User: The target is a DUF4351 domain-containing protein from Oscillatoriophycideae: MQITTSWMRQGIEQGIEQGIEQGIERGIERGIERGIEREKTLILRQLKRKLGEINPALETQIMELSIDDVEALGEALFDFSAVEDLINWLNTLTA

The starting antibody Fv, with its heavy (HC) and light (LC) chains each numbered sequentially, is: VH: QVQLQESGPGLVKPSQTLSLTCSFSGFSYTKPFMYIGWIRQPSGKGLEWLAHIFSAGTIDYNPSLKSRLTISKDTSKNQVSLKITSVTAADTAVYFCARGSLVNPNEDSWGQGTLVTVSS VL: DIQMTQSTSSLSASVGDRVTITCRASQSVYNYLNWYQQKPGKAVKLLIYWDSSLASGVPSRFSGSGSGTDYTLTISSLQQEDFATYFCQQSWITPTTFGQGTKLEIK

Folding the sequences together gives this model.
Amino acid sequence: MQITTSWMRQGIEQGIEQGIEQGIERGIERGIERGIEREKTLILRQLKRKLGEINPALETQIMELSIDDVEALGEALFDFSAVEDLINWLNTLTA
Amino acid sequence: QVQLQESGPGLVKPSQTLSLTCSFSGFSYTKPFMYIGWIRQPSGKGLEWLAHIFSAGTIDYNPSLKSRLTISKDTSKNQVSLKITSVTAADTAVYFCARGSLVNPNEDSWGQGTLVTVSS
Amino acid sequence: DIQMTQSTSSLSASVGDRVTITCRASQSVYNYLNWYQQKPGKAVKLLIYWDSSLASGVPSRFSGSGSGTDYTLTISSLQQEDFATYFCQQSWITPTTFGQGTKLEIK
């Protein structure tokens, strides 16, 4: 009959618990990053549907904006009629 | 009073690393979509874009030279630097730094350039 | 990469002439076509951006036009200070690329 001592059992249980906690934390971080990326991608797709072709360098830099600025862009795009409106709006942003 | 000023070694031997510094003043390098980059012009030839770095930190390199180029910025010193490794005579050129913006082309501004000669 | 070709490397003209400089892209650049002026010992100066927009401080005698792959810079009445080298540049895709330049000389 093999008997595991209580301190060995506590060590194994703590190791599993820490592993699950770290896995959940990494999963939440990846989920948030993917969600932000998907939201930015959707807003950029909506811009292209409304305005047509957009300079690829501009697209890349729009993806580098803060999520708050991209969400503000998502609300502002309803007022855009041409690419010039997008450019003028982006020119108002500050650091 | 936007100003950009290139500084470099003047003369570099083949196989060495060429280091260039762009010092700028009269504007803040913080606005989204703003970038500072490097363009070179060999004697009697056209302009060749090398690299630029955005205020956000994103970097683009000319793919034909990417393995030899490193661009960086030091915002505390108002400087953008370029290194070109393993230079040859083909790297002899006037080197310009320039500011631009994807959303305000009137922010375009160039330095006067600095000559770098690669020679034994 | 997009190759930019300025078919004329050197062009002679007199003060008062109308001058046209052409630029062709190897593929469409969607009016992301800019024109620059270069004089020896001076900083390069942006003249025209996005095909036809006049940069701040540039005289109205400069104009740009074109679409797709074919673009032109026009100087409607040449002035003494306009003798320089002119470059087109596409800013549609990376790497941004320049034409070889057209040197405008006094006749």

Reply: All structures and binding effects here are computed predictions, not measurements.

User: Say whether HC Pro32Ile with HC Thr58Tyr hurts or helps binding to the target.

Reply: It hurts predicted binding badly. In the starting design, HC Pro32 in CDR-H1 rests against target Leu65, Leu93 and Thr94, while HC Thr58 in CDR-H2 grazes target Gln61 and Glu64. The mutant cannot be placed reliably on the target, and neither substitution can be blamed alone.

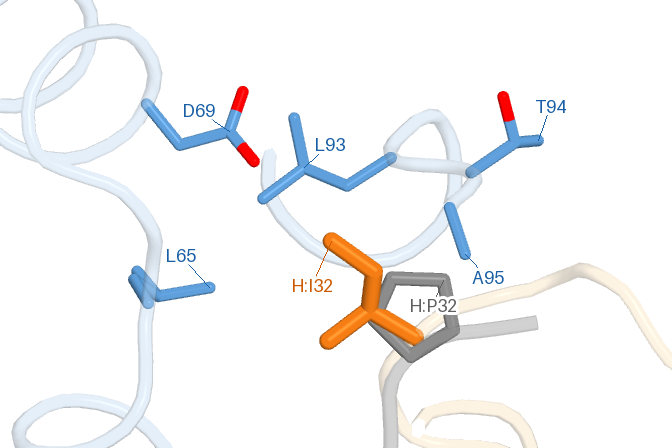
HC Pro32Ile, with the old side chain gray, the new one orange, and target residues including Leu65, Leu93 and Thr94 blue. In every panel, a dashed line is a polar contact in that particular model; a bond that most other predictions lack is treated as absent in the text.

User: Real talk, is HC Thr58Ser bad news for binding?

Reply: No, the prediction is neutral, so the baseline stays. Serine keeps the hydroxyl, drops the methyl and replaces glancing contacts with a hydrogen bond to target Gln61. That bond brings no clear benefit.

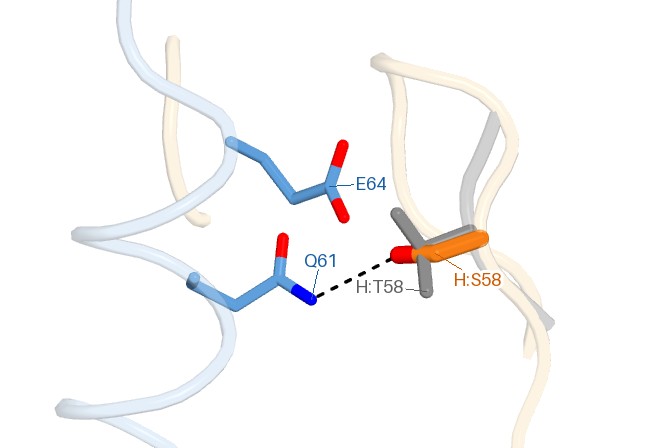
HC Thr58Ser beside target Gln61 and Glu64.

User: Is the HC Pro32Asn mutant worse at binding than the baseline?

Reply: Yes, it is predicted to be worse. Asparagine still meets target Leu65 but gives up Leu93 and Thr94, and neighboring HC Lys31 loses its hydrogen bonds to target Asn91. Proline's rigid, nonpolar ring probably suits the leucines and holds the loop in position.

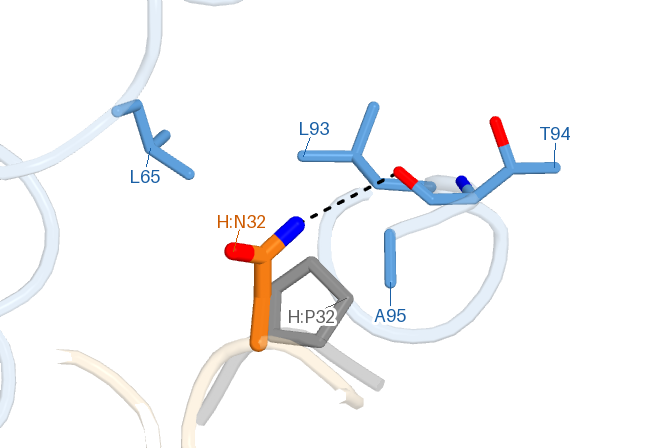
HC Pro32Asn with target Leu65, Leu93, Thr94 and Ala95.

User: Say whether LC Tyr32Ile hurts or helps binding.

Reply: It hurts severely in the prediction. The CDR-L1 tyrosine lies against target Asn55, whereas the isoleucine mutant has no dependable bound structure. A branched aliphatic side chain may be a poor replacement for a broad ring against that amide.

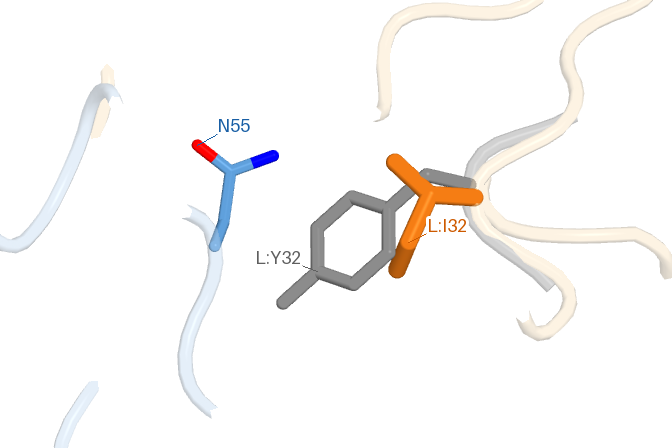
LC Tyr32Ile overlaid on the baseline's pose, with target Asn55.

User: Real talk, is LC Asp51Ala bad news for binding?

Reply: No, good news: predicted binding rises, and this becomes the baseline. Neither residue at this CDR-L2 position holds a lasting contact with the target, so contacts do not explain the gain. Removing a charge next to LC Trp50, which leans on target Ile87, might help indirectly.

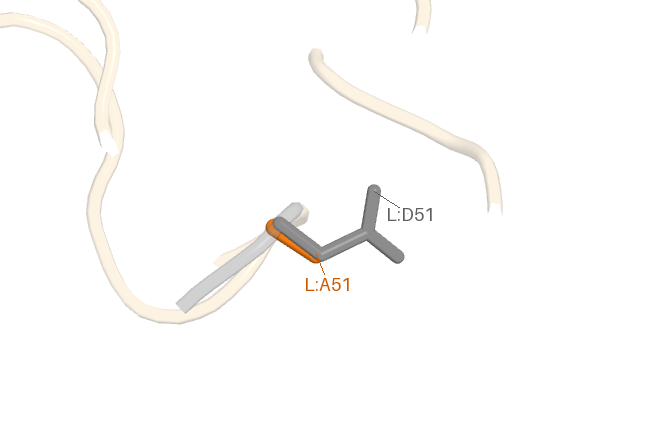
LC Asp51Ala, with no target residue near enough to show.

User: Is the mutant with LC Tyr30Asn and LC Ser91Gly worse than that baseline?

Reply: No, it is predicted to be better, and both substitutions carry forward. LC Tyr30 sits against target Glu53, which the smaller asparagine only brushes. In CDR-L3, LC Gly91 keeps the hydrogen bond to target Asn55, since it comes from the backbone, although LC Trp92 loses its own bond to that residue. These contacts do not account for the gain, and the credit belongs to the pair.

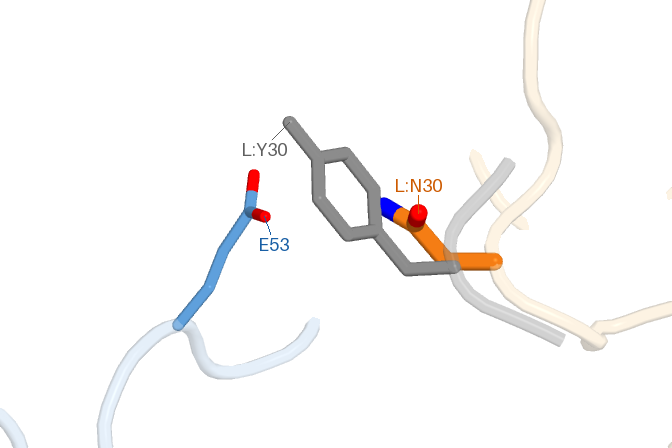
LC Tyr30Asn next to target Glu53.

User: Say whether HC Phe33Arg with LC Tyr32Thr hurts or helps.

Reply: It hurts computed binding greatly, leaving no trustworthy placement. HC Phe33 normally nestles among target Leu58, Gln61, Ile62, Leu65 and Leu90. Arginine would bring a charge into this mostly hydrophobic patch, while threonine removes the LC ring facing target Asn55. Either could be costly.

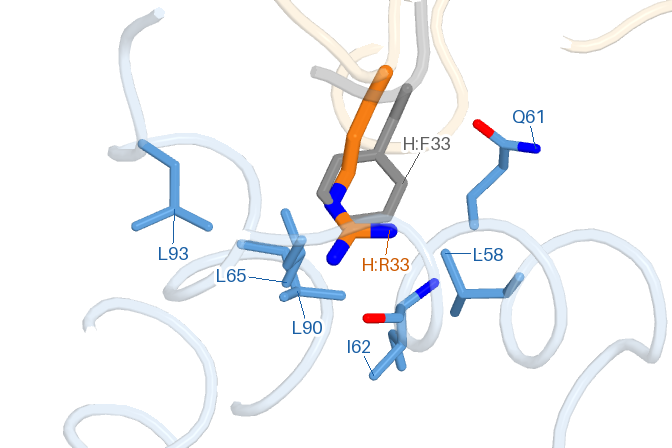
HC Phe33Arg overlaid on the baseline's pose, with target residues including Leu58, Ile62, Leu65 and Leu90.

User: Real talk, is HC Pro32His with HC Phe33Ser bad news?

Reply: Yes, predicted binding suffers heavily, and the bound arrangement is uncertain. The original neighbors together cover a surface that includes target Leu58, Ile62, Leu65, Leu90 and Leu93. Histidine and a small serine are probably too polar and differently shaped to cover it, though their effects cannot be separated.

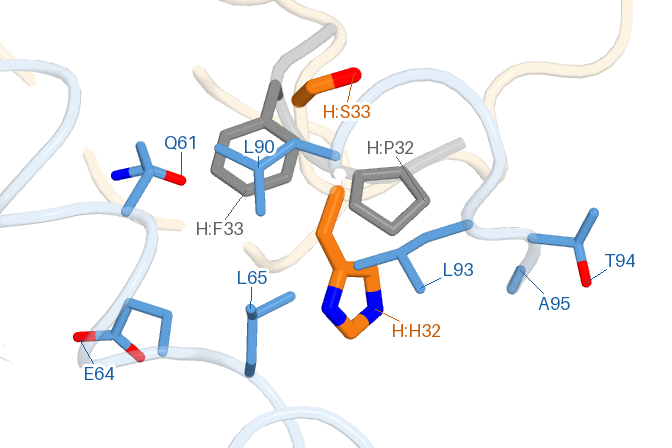
HC Pro32His and HC Phe33Ser overlaid on the baseline's pose, with target residues including Gln61, Leu65, Leu90 and Leu93.

User: Is the HC Leu102Tyr mutant worse at binding than the baseline?

Reply: Yes, far worse by prediction. At this CDR-H3 position, tyrosine reaches the same target residues as leucine: Ala57, Leu58 and Gln61. However, HC Pro32 loses touch with target Leu65. The larger ring may fit awkwardly against the helix and disturb the surrounding interface.

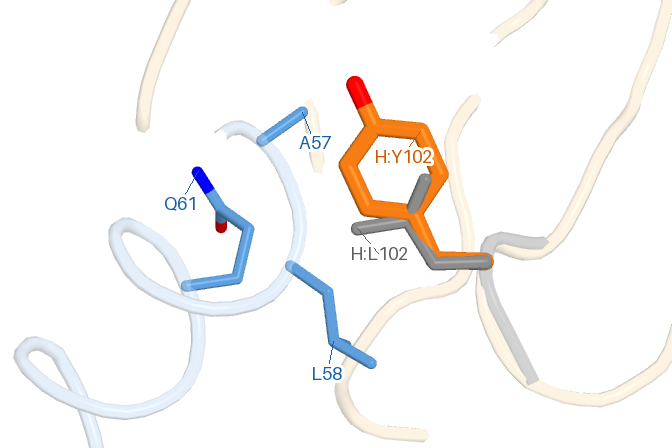
HC Leu102Tyr with target Ala57, Leu58 and Gln61.

User: Say whether LC Tyr32Ile hurts or helps on the current baseline.

Reply: It again hurts predicted binding sharply. Tyrosine's contact with target Asn55 disappears, and isoleucine finds no stable partner on the target. The LC substitutions adopted so far apparently do not make the tyrosine dispensable.

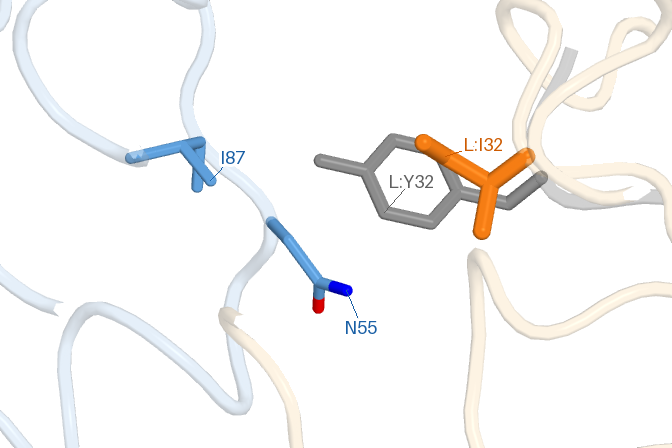
LC Tyr32Ile with target Asn55 and Ile87.

User: Real talk, is LC Tyr32Arg with LC Trp50Pro bad news?

Reply: Yes, modelled binding suffers greatly. The tyrosine meets target Asn55 and the tryptophan meets target Ile87, but neither replacement stays in contact with the target. LC Trp92 also comes away from target Pro56. Losing both aromatic surfaces is a plausible cause, and proline may additionally distort CDR-L2.

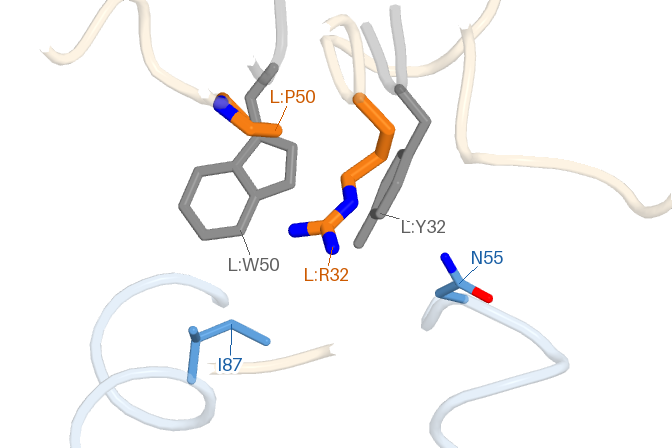
LC Tyr32Arg and LC Trp50Pro with target Asn55 and Ile87.

User: Is the LC Thr96Tyr mutant worse at binding than the baseline?

Reply: No, it is predicted to bind better and becomes the baseline. Threonine at this CDR-L3 position has no persistent target contact, while tyrosine just reaches target Ala57. LC Trp92 also regains its backbone hydrogen bond to target Asn55. With so light a direct contact, the ring may act mainly by supporting the loop.

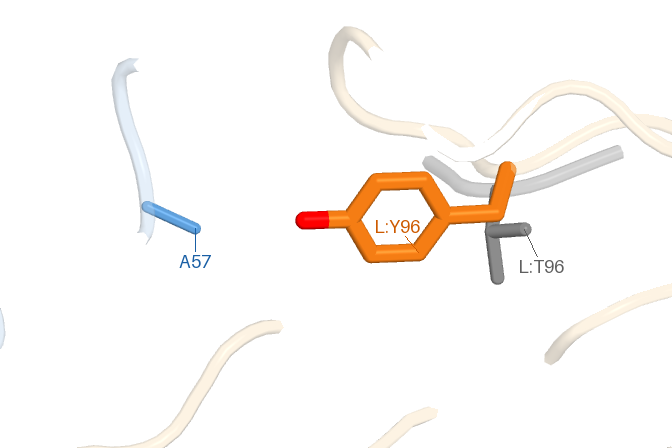
LC Thr96Tyr near target Ala57.

User: Say whether HC Leu102Ile with LC Tyr32Leu hurts or helps.

Reply: It hurts predicted binding a great deal. HC Ile102 still meets target Ala57, Leu58 and Gln61, and LC Leu32 still meets target Asn55. Yet hydrogen bonds vanish between HC Lys31 and target Asn91, and between LC Trp92 and target Asn55, while the HC Val103 backbone gains one to target Asn91. Shape seems to matter beyond hydrophobicity, though it is unclear at which position.

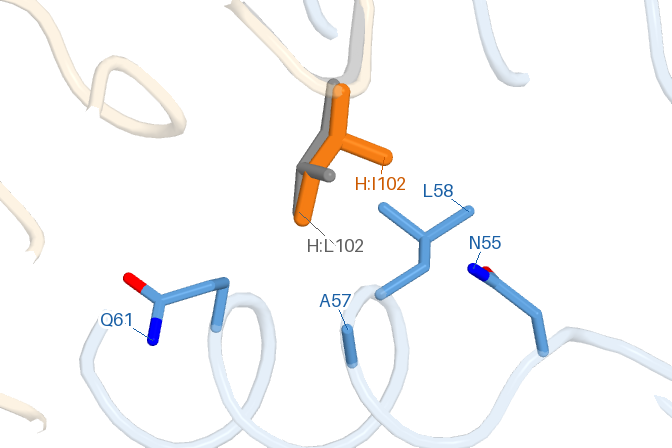
HC Leu102Ile with target Asn55, Ala57, Leu58 and Gln61.

User: Real talk, is HC Leu102Trp bad news for binding?

Reply: Yes, computed binding falls steeply. Tryptophan keeps target Ala57 but trades Leu58 and Gln61 for Asn55. LC Tyr32 gains a hydrogen bond to the backbone of target Asn55, while HC Lys31 loses its bond to the backbone of target Asn91. As with tyrosine, a bulky ring appears ill suited to leucine's site.

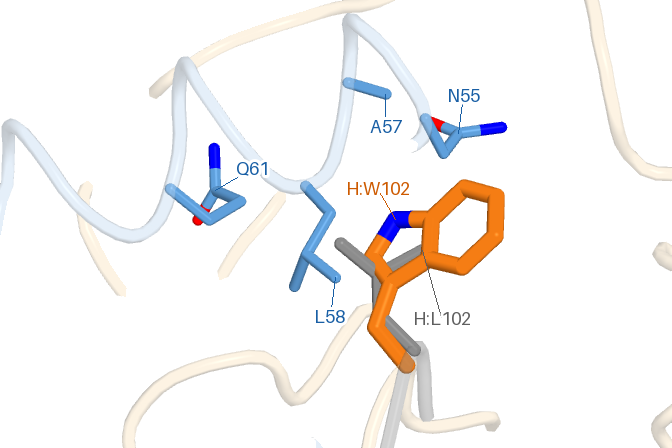
HC Leu102Trp with target Asn55, Ala57, Leu58 and Gln61.

User: Is the HC Val103Ile mutant worse at binding than the baseline?

Reply: No, their predictions are comparable, and valine stays. Isoleucine preserves the contacts with target Ile87, Leu90 and Asn91 and adds a backbone hydrogen bond to Asn91. HC Phe33 also reaches target Thr94. In exchange, HC Lys31 loses its bonds to target Asn91, and HC Pro32 leaves target Leu93. The gains and losses may roughly cancel.

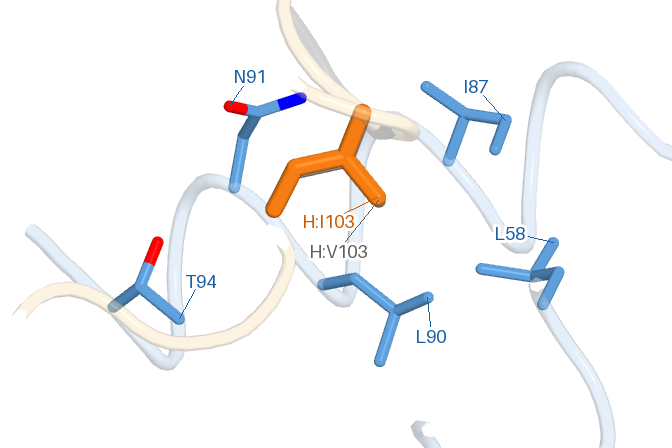
HC Val103Ile with target residues including Ile87, Leu90 and Asn91.

User: Say whether HC Phe33Gly with LC Tyr32His hurts or helps.

Reply: It hurts predicted binding severely. Histidine maintains contact with target Asn55, but glycine only skims target Gln61, abandoning the hydrophobic patch that phenylalanine covers. HC Leu102 loses target Gln61 and HC Lys31 loses its bonds to target Asn91, although HC Thr58 settles against target Glu64. The missing phenyl ring is a likely cause, but histidine may contribute.

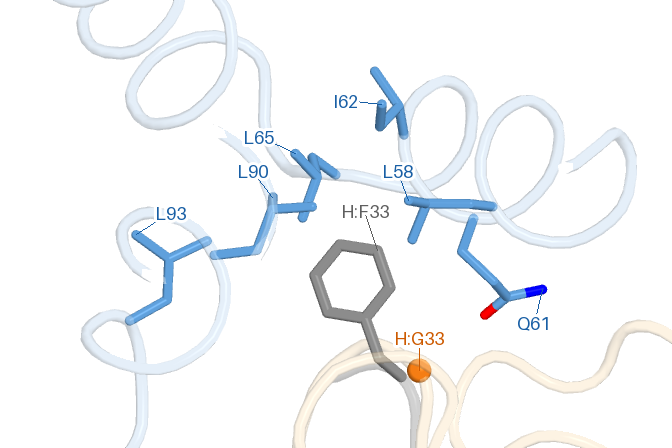
HC Phe33Gly with target residues including Leu58, Gln61, Ile62, Leu65 and Leu90.

User: Real talk, is HC Phe54Leu bad news for binding?

Reply: Yes, binding is expected to suffer. Both side chains lie against target Gln61, but with leucine, HC Phe33 loses target Ile62 and HC Lys31 loses its bond to the backbone of target Asn91. The flat CDR-H2 ring may help seat the neighboring CDR-H1 loop.

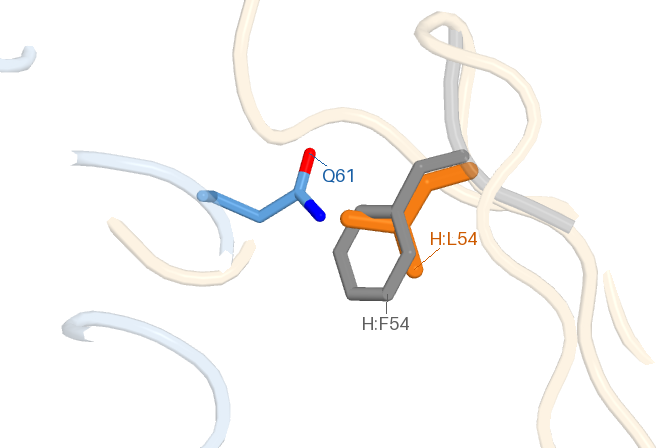
HC Phe54Leu beside target Gln61.

User: Which design is best overall?

Reply: The one combining LC Tyr30Asn, Asp51Ala, Ser91Gly and Thr96Tyr, which is predicted to bind far better than the start: VH: QVQLQESGPGLVKPSQTLSLTCSFSGFSYTKPFMYIGWIRQPSGKGLEWLAHIFSAGTIDYNPSLKSRLTISKDTSKNQVSLKITSVTAADTAVYFCARGSLVNPNEDSWGQGTLVTVSS VL: DIQMTQSTSSLSASVGDRVTITCRASQSVNNYLNWYQQKPGKAVKLLIYWASSLASGVPSRFSGSGSGTDYTLTISSLQQEDFATYFCQQGWITPYTFGQGTKLEIK

Its interface is modelled with confidence. In that structure, LC Asn30 hydrogen-bonds to target Glu53, and HC Thr58 to target Gln61. LC Trp92 lies along target Glu53 through Pro56, LC Ile93 meets target Pro56, and HC Ala56 meets target Glu64.

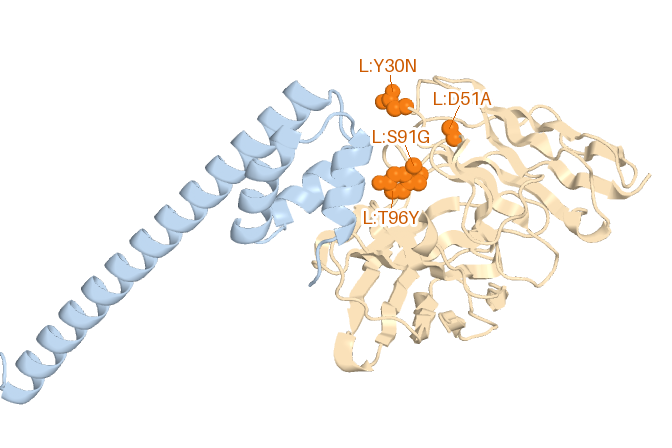
The whole final complex, with the target pale blue, the binder pale orange and side chains that differ from the start as orange spheres.

User: What does this target want from a binder?

Reply: The predictions favor closely fitted nonpolar side chains against its helices. That means HC Phe33 in the patch around target Leu58, Ile62, Leu65 and Leu90, rigid HC Pro32 beside it, HC Leu102 against target Ala57 and Leu58, and aromatic HC Phe54 over target Gln61. There is some latitude for valine or isoleucine at HC 103, and threonine or serine at HC 58.

Around target Asn55, they favor keeping LC Tyr32 and the backbone hydrogen bonds from LC 91 and 92. The gains come from LC positions whose side chains touch the target little or not at all: alanine at 51, tyrosine at 96, and asparagine at 30 paired with glycine at 91.

They argue against large aromatics at HC 102, asparagine at HC 32, leucine at HC 54 and isoleucine at LC 32. Charged or tiny residues at HC 33 and proline at LC 50 also look unfavorable, though that evidence comes only from paired substitutions.